# Replacements in an antibody Fv against an ACT domain-containing protein from Cytophagales

Target sequence: MNNSVTANEVTPATYRVVGFDRLRFVDDVTNAIPQDDTCRIVGLSFLADGVRVDGRLTVNIPDEGHRMKLDRQLRAIRGIVSVTQIN

Starting Fv, numbered sequentially along each chain: VH: QVQLQQSGPRLVRPSQTLSLTCAISGDSITNWDKDWSWIRQSPSRGLEWLGRTRFVGSWFNDYAVSVKSRITVNPDTSRNQFTLQLNSVTPEDTALYYCARGYLNLYNLNYSYIDYWGQGTLVTVSS VL: QSALTQPASVSGSPGQSITISCTGTSSDVGDYGDVNWYQQHPDKAPKVLLYEDSKRASGVSSRFSGSKSGNTASLTISGLQAEDQADYHCSSLTGQQLWVFGGGTKLTVL

All structures and effects on binding described here come from computational prediction, not from laboratory measurement.

## Step 1: VH Val56 to Ala, VH Phe60 to Ile

The variant with VH Ala56 and Ile60 may well bind far less tightly than the starting design, which remains the incumbent. In CDR-H2, Val56 rests against target Phe20 and Val81, while Phe60 covers target Val18, Val81 and Ser82. The variant cannot be placed reliably, but shrinking both side chains probably leaves this largely nonpolar patch poorly covered.

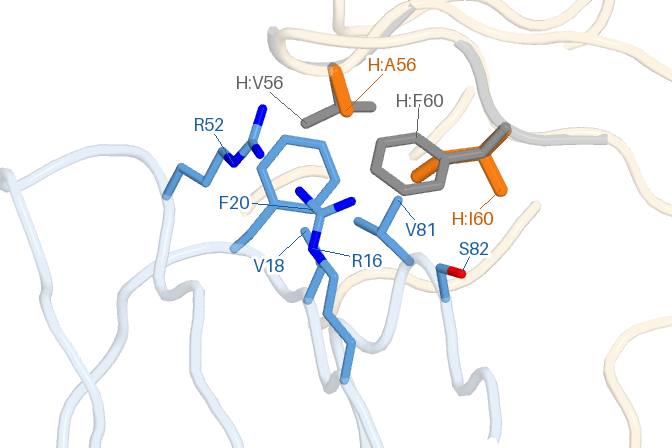
VH Val56 to Ala and Phe60 to Ile are overlaid on the incumbent's pose, with old side chains gray, new ones orange and target residues, including Val18, Phe20 and Val81, blue. Dashes in these pictures mark polar contacts in a single prediction; the text follows the consensus of the predictions, so the two can differ.

## Step 2: VH Phe60 to Leu, VH Leu109 to Phe

The binder takes VH Leu60 and Phe109, and its predicted affinity falls steeply. Leu109 of CDR-H3 lies against target Phe20, Arg22 and Gly79. Losing the Phe60 ring over the target's strands is a plausible cost, although the two effects cannot be separated. Neither replacement is kept.

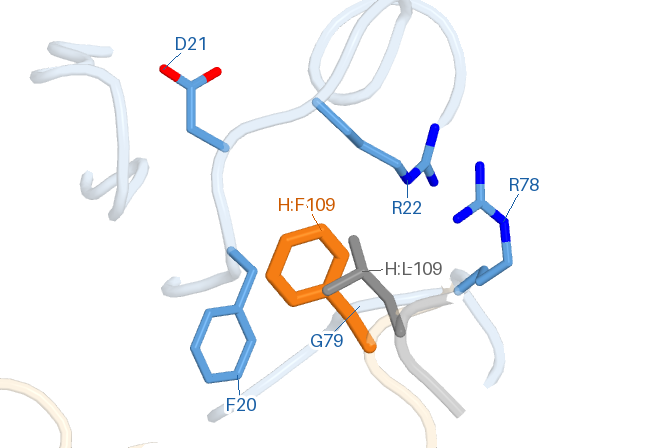
VH Leu109 to Phe is overlaid on the incumbent's pose beside target Phe20, Arg22 and Gly79.

## Step 3: VH Gly57 to Asp, VL Gly95 to His

VH Asp57 and VL His95 make the modelled binding much worse, and both are dropped. Gly57 only grazes target Arg52, and Gly95, in CDR-L3, brushes target Arg72, Arg75 and Ala76. Such faint contacts do not explain the loss.

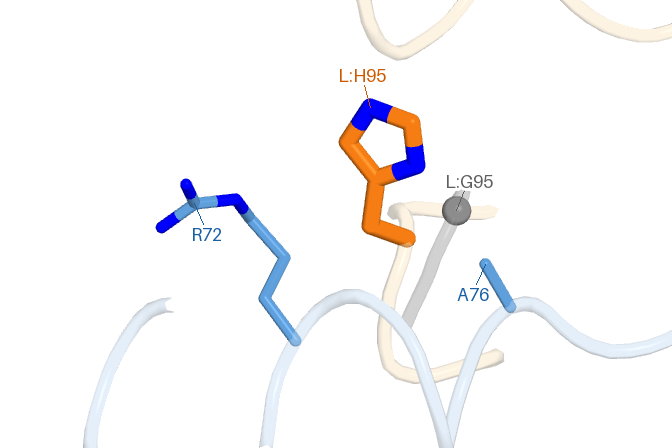
VL Gly95 to His is overlaid on the incumbent's pose near target Arg72 and Ala76.

## Step 4: VH Gly57 to Asp, VH Leu104 to Asp, VH Asn110 to Val

The predicted effect of VH Asp57, Asp104 and Val110 is strongly negative, so the incumbent stands. Leu104 contacts target Phe20, whereas Asn110 scarcely reaches target Arg78. A carboxylate may be a poor neighbour for the Phe20 ring, and CDR-H2 may need the backbone freedom of glycine.

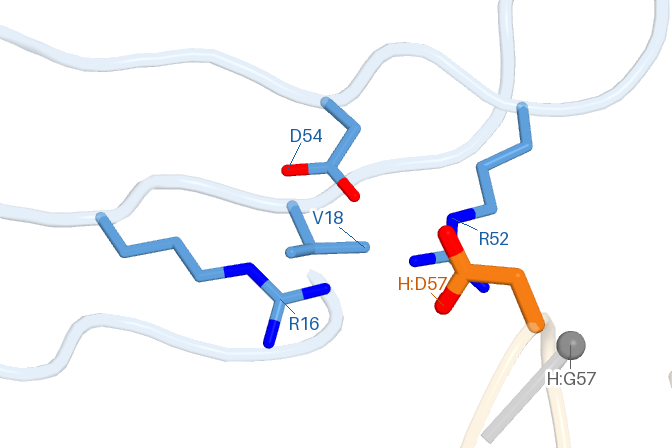
VH Gly57 to Asp is overlaid on the incumbent's pose near target Arg16, Arg52 and Asp54.

## Step 5: VH Phe60 to Leu, VL Gly95 to Tyr

With VH Leu60 and VL Tyr95 in place, predicted binding falls sharply, and neither is retained. The pair removes a ring from the target's strands and adds one beside its helix. No dependable structure emerges, but another loss involving Phe60 suggests that its broad face matters.

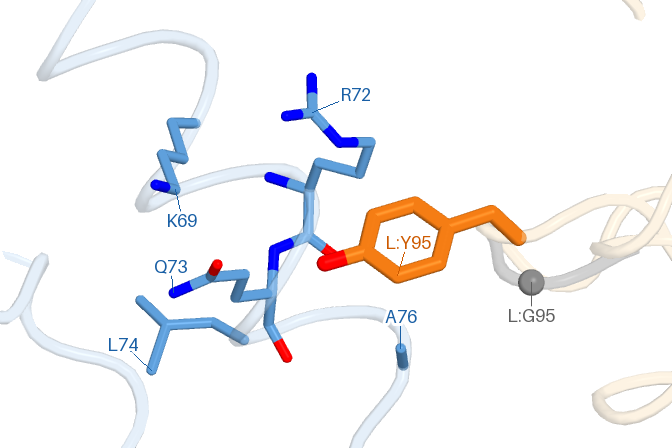
VL Gly95 to Tyr is overlaid on the incumbent's pose near target Arg72, Gln73 and Ala76.

## Step 6: VH Arg54 to Tyr, VL Gln96 to Arg

For VH Tyr54 with VL Arg96, the prediction is greatly reduced binding, and the incumbent stays. Arg54 touches target Val81 and hydrogen-bonds to its backbone, while Gln96 lies along target Arg72 and Arg75. A rigid ring may fit poorly at the first site, and a positive charge may be repelled at the second.

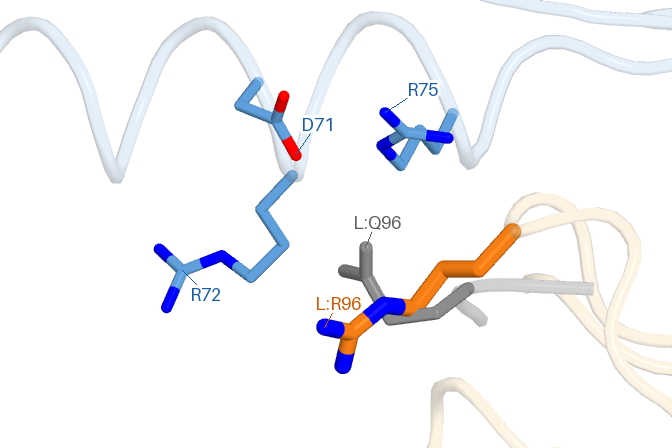
VL Gln96 to Arg is shown with target Asp71, Arg72 and Arg75.

## Step 7: VH Arg54 to Tyr, VH Leu104 to Val, VH Leu109 to Tyr

The variant with VH Tyr54, Val104 and Tyr109 is expected to bind far less tightly than the incumbent and is set aside. Both leucines contact target Phe20, and Arg54 contacts target Val81. Tyr54 is shared with the previous step, which makes it a suspect without isolating it.

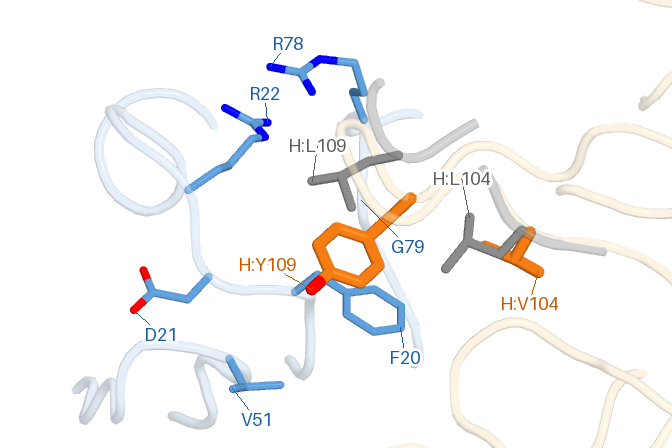
VH Leu104 to Val and Leu109 to Tyr are overlaid on the incumbent's pose around target Phe20 and Arg22.

## Step 8: VH Arg54 to Tyr, VH Val56 to Phe

The binder receives VH Tyr54 and Phe56, and its computed affinity drops steeply. Both original residues meet target Val81, but where the new rings would settle is uncertain. Because Tyr54 is again present, the result says little about Phe56 itself. The pair is discarded.

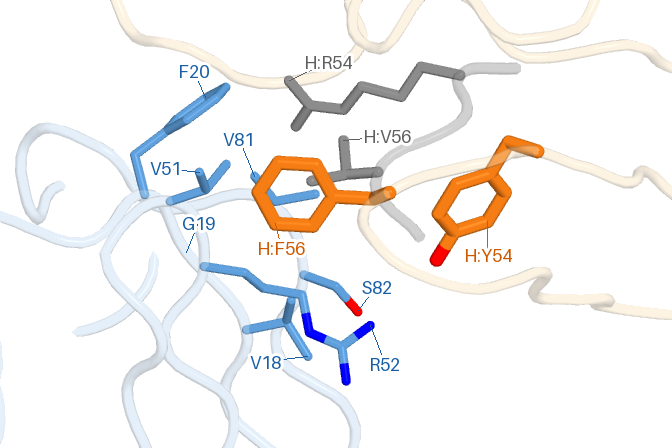
VH Arg54 to Tyr and Val56 to Phe are shown with target Val18, Phe20, Arg52 and Val81.

## Step 9: VH Arg54 to Asn, VH Val56 to Ala

VH Asn54 and Ala56 make the Fv bind much worse in the prediction, and neither is kept. Asparagine lacks the reach and charge of arginine, and alanine offers less surface than valine, so both may draw back from target Val81.

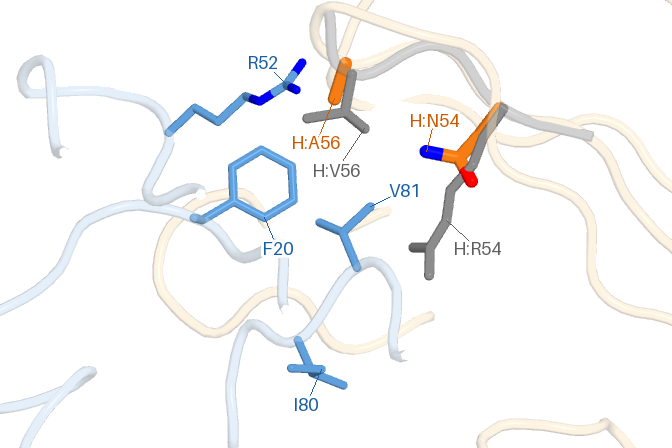
VH Arg54 to Asn and Val56 to Ala are overlaid on the incumbent's pose near target Phe20 and Val81.

## Step 10: VH Val56 to Trp, VH Gly57 to Trp

The computed effect of VH Trp56 and Trp57 is strongly negative, leaving the incumbent unchanged. The backbone of Val56 hydrogen-bonds to target Arg52, so the loop runs close to the target here. Two adjacent indole rings may be more than this space can hold.

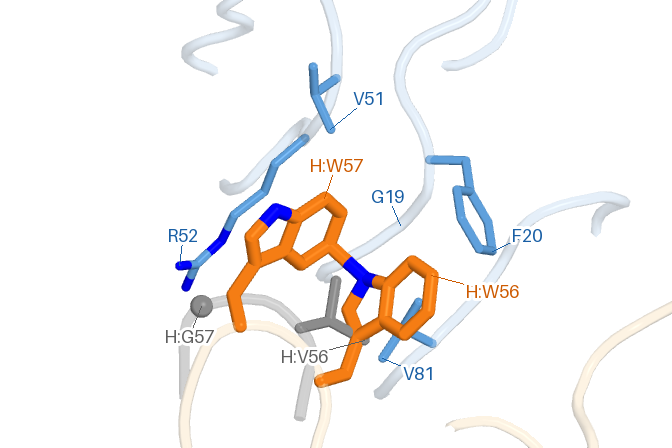
VH Val56 to Trp and Gly57 to Trp are shown with target Phe20, Val51, Arg52 and Val81.

## Step 11: VH Phe60 to Leu, VH Asn108 to Glu, VL Gly95 to Leu

With VH Leu60, VH Glu108 and VL Leu95 in place, modelled binding falls far, and all three are dropped. Asn108 makes a backbone hydrogen bond to target Arg78, which glutamate could in principle preserve, and Gly95 has little contact to lose. The missing Phe60 ring is again a likely contributor.

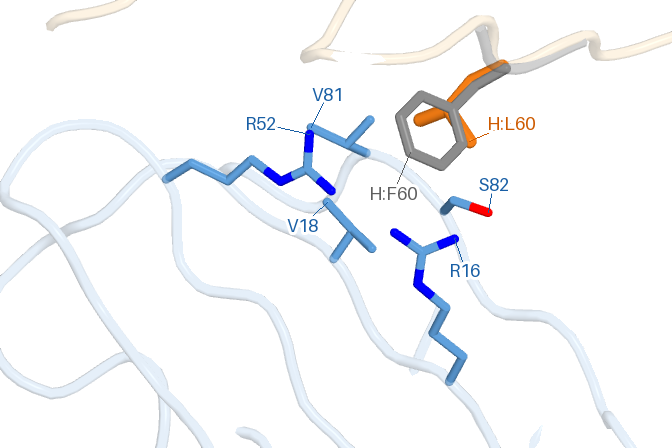
VH Phe60 to Leu is overlaid on the incumbent's pose beside target Val18, Val81 and Ser82.

## Step 12: VH Val56 to Phe, VH Leu104 to Val, VL Gly95 to Asp

For VH Phe56, VH Val104 and VL Asp95, the prediction is enhanced binding, and this variant becomes the incumbent. Phe56 keeps valine's contacts with target Phe20 and Val81 and its backbone hydrogen bond to target Arg52. It also spreads across target Val18, Gly19 and Arg52. Asp95 turns a glancing contact into a salt bridge with target Arg72.

Val104, however, has no persistent contact with the target, and VH Arg54 loses its hydrogen bond to target Val81. Wider packing on the strands and a complementary charge at the helix plausibly outweigh these losses, though no single replacement can be credited.

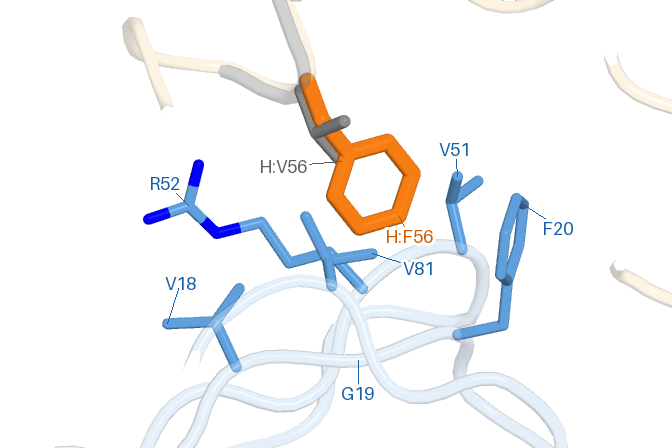
VH Val56 to Phe is shown with target Val18, Gly19, Phe20, Arg52 and Val81.

## Step 13: VH Ser58 to Trp, VL Ser27 to Glu, VL Gln96 to Asp

The variant with VH Trp58, VL Glu27 and VL Asp96 is expected to bind far less tightly than the new incumbent, which stays. Ser58 hydrogen-bonds to target Arg52, and Ser27 skims target Arg72. Gln96 lies along target Arg72 and Arg75 and now bonds to the Arg72 backbone. Added negative charge apparently cannot make up for disturbing these contacts.

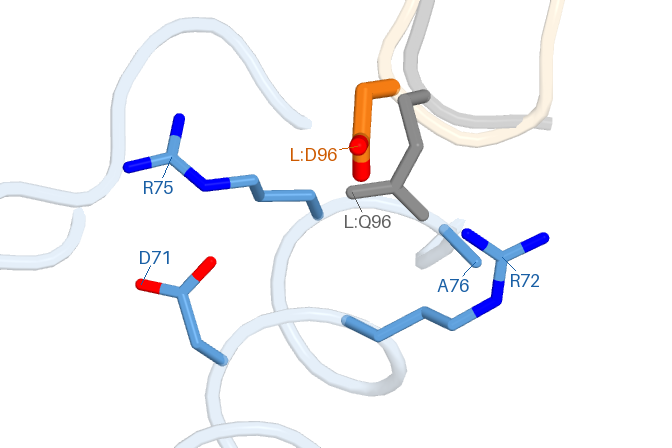
VL Gln96 to Asp is overlaid on the incumbent's pose near target Asp71, Arg72 and Arg75.

## Step 14: VH Trp32 to Asp, VL Asp95 to Asn, VL Gln96 to Arg

The binder takes VH Asp32, VL Asn95 and VL Arg96, and its predicted affinity falls sharply. Asn95 cannot form the salt bridge to target Arg72, and Arg96 brings like charge toward the helix arginines. In CDR-H1, a carboxylate replaces the ring resting on target Val51. Any of these could contribute, and none is kept.

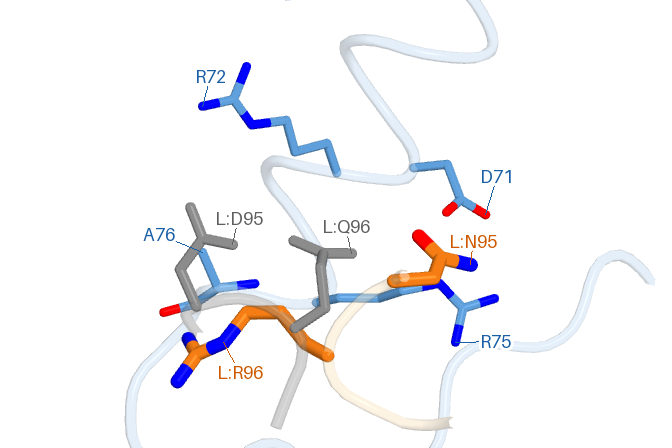
VL Asp95 to Asn and Gln96 to Arg are shown with target Asp71, Arg72 and Arg75.

## Step 15: VH Phe56 to Asn, VL Ser27 to Glu

VH Asn56 and VL Glu27 make the computed binding much worse, so the incumbent stands. A small polar amide is unlikely to reproduce the packing of Phe56 over target Val18, Phe20 and Val81. Ser27 is peripheral, though a cost from Glu27 cannot be excluded.

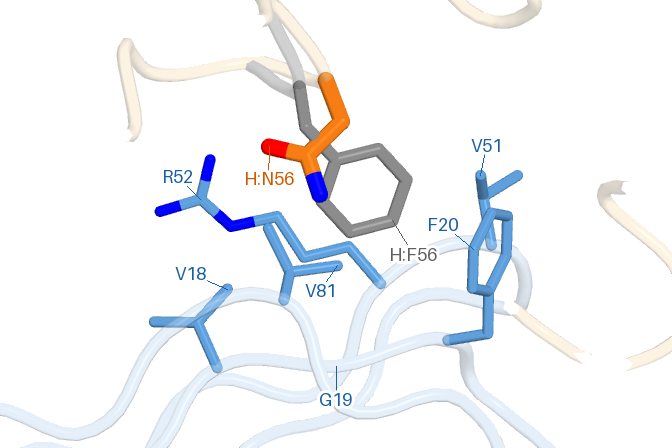
VH Phe56 to Asn is overlaid on the incumbent's pose beside target Val18, Phe20 and Val81.

## Step 16: VH Leu109 to Asp, VL Ser27 to Gly, VL Asp95 to Asn

The predicted effect of VH Asp109, VL Gly27 and VL Asn95 is strongly negative, and all are discarded. Although target Arg22 is nearby, aspartate probably substitutes poorly for leucine against target Phe20. The charge that pairs with target Arg72 is removed as well.

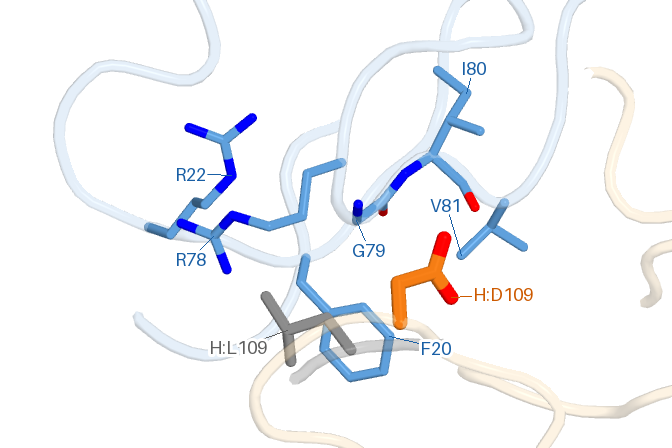
VH Leu109 to Asp is overlaid on the incumbent's pose near target Phe20, Arg22 and Gly79.

## Step 17: VH Trp32 to Leu, VH Leu109 to Tyr

With VH Leu32 and Tyr109 in place, predicted binding rises, and both join the incumbent. Leu32 preserves the contact with target Val51, which VH Phe56 now also reaches. Tyr109 lies against target Phe20 and Arg22 but gives up target Gly79. Its ring may suit those aromatic and cationic neighbours, and the smaller Leu32 may make room for Phe56, but their contributions are not separated.

Two replacements from step 7, VH Val104 and Tyr109, are now accommodated, which points further toward VH Tyr54 as the problem there.

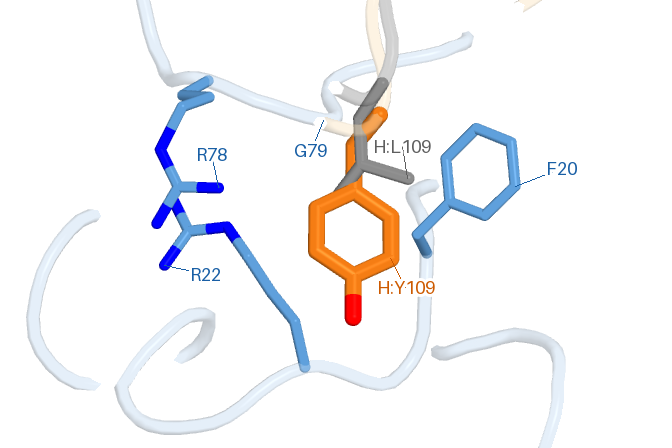
VH Leu109 to Tyr is shown with target Phe20, Arg22, Arg78 and Gly79.

## Step 18: VH Arg54 to Tyr, VH Asn110 to Pro

For VH Tyr54 with Pro110, the prediction is greatly reduced binding, and neither is retained. Arg54 still touches target Val81, while Asn110 makes no lasting contact. The Arg54 hydrogen bond is already absent, so its loss cannot be the cause. Tyrosine may have an unsuitable shape or lack a needed charge, and proline may distort CDR-H3.

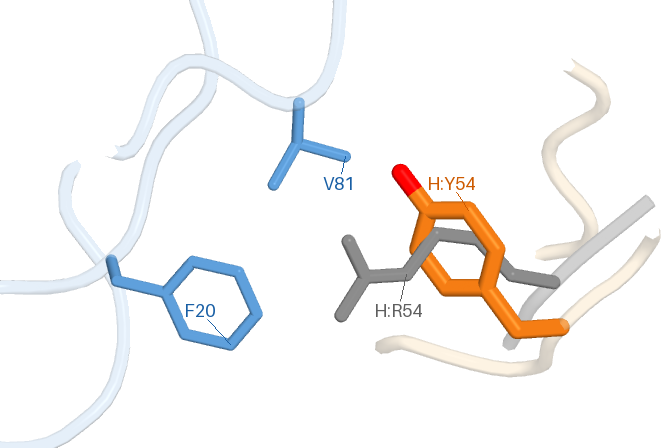
VH Arg54 to Tyr is shown with target Phe20 and Val81.

## The resulting design

The best design overall is that of step 17, carrying VH Trp32 to Leu, Val56 to Phe, Leu104 to Val and Leu109 to Tyr, together with VL Gly95 to Asp. It is predicted to bind far better than the start, and its interface is modelled with moderate confidence.

Final Fv: VH: QVQLQQSGPRLVRPSQTLSLTCAISGDSITNLDKDWSWIRQSPSRGLEWLGRTRFFGSWFNDYAVSVKSRITVNPDTSRNQFTLQLNSVTPEDTALYYCARGYVNLYNYNYSYIDYWGQGTLVTVSS VL: QSALTQPASVSGSPGQSITISCTGTSSDVGDYGDVNWYQQHPDKAPKVLLYEDSKRASGVSSRFSGSKSGNTASLTISGLQAEDQADYHCSSLTDQQLWVFGGGTKLTVL

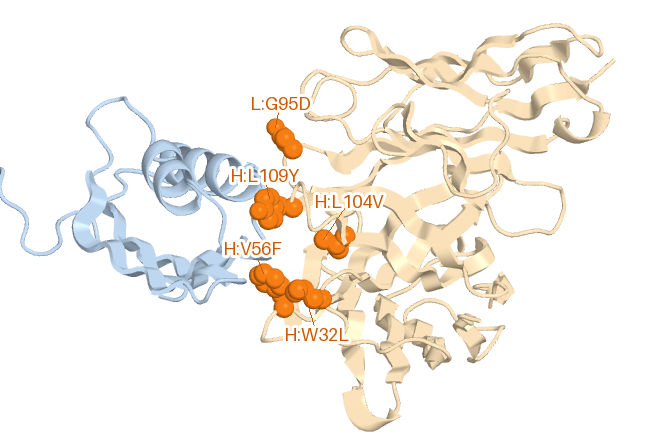
The whole complex is shown with the target pale blue, the binder pale orange and side chains that differ from the start as orange spheres.

## What this target wants from a binder

On the target's strands, the predictions favor broad nonpolar cover, with VH Phe56 and Phe60 lying over target Val18, Phe20 and Val81. Around them, VH Leu32 meets target Val51, VH Arg54 meets target Val81, and VH Leu106 and Tyr109 meet target Phe20, the tyrosine also reaching target Arg22.

At the helix they favor well-placed polar groups. VL Asp95 pairs with target Arg72, while VL Gln96 and Gln97 hydrogen-bond to the backbone of target Arg72 and Arg75, respectively.

They disfavor variants that replace VH Arg54 or Gly57, trade VH Phe60 for an aliphatic residue, put a small or polar residue at VH 56, bring aspartate to VH 32, 104 or 109, or place either charge at VL 96. Every step combines replacements, so these preferences remain inferences, and a residue that appears in a poor variant may still serve well with different partners.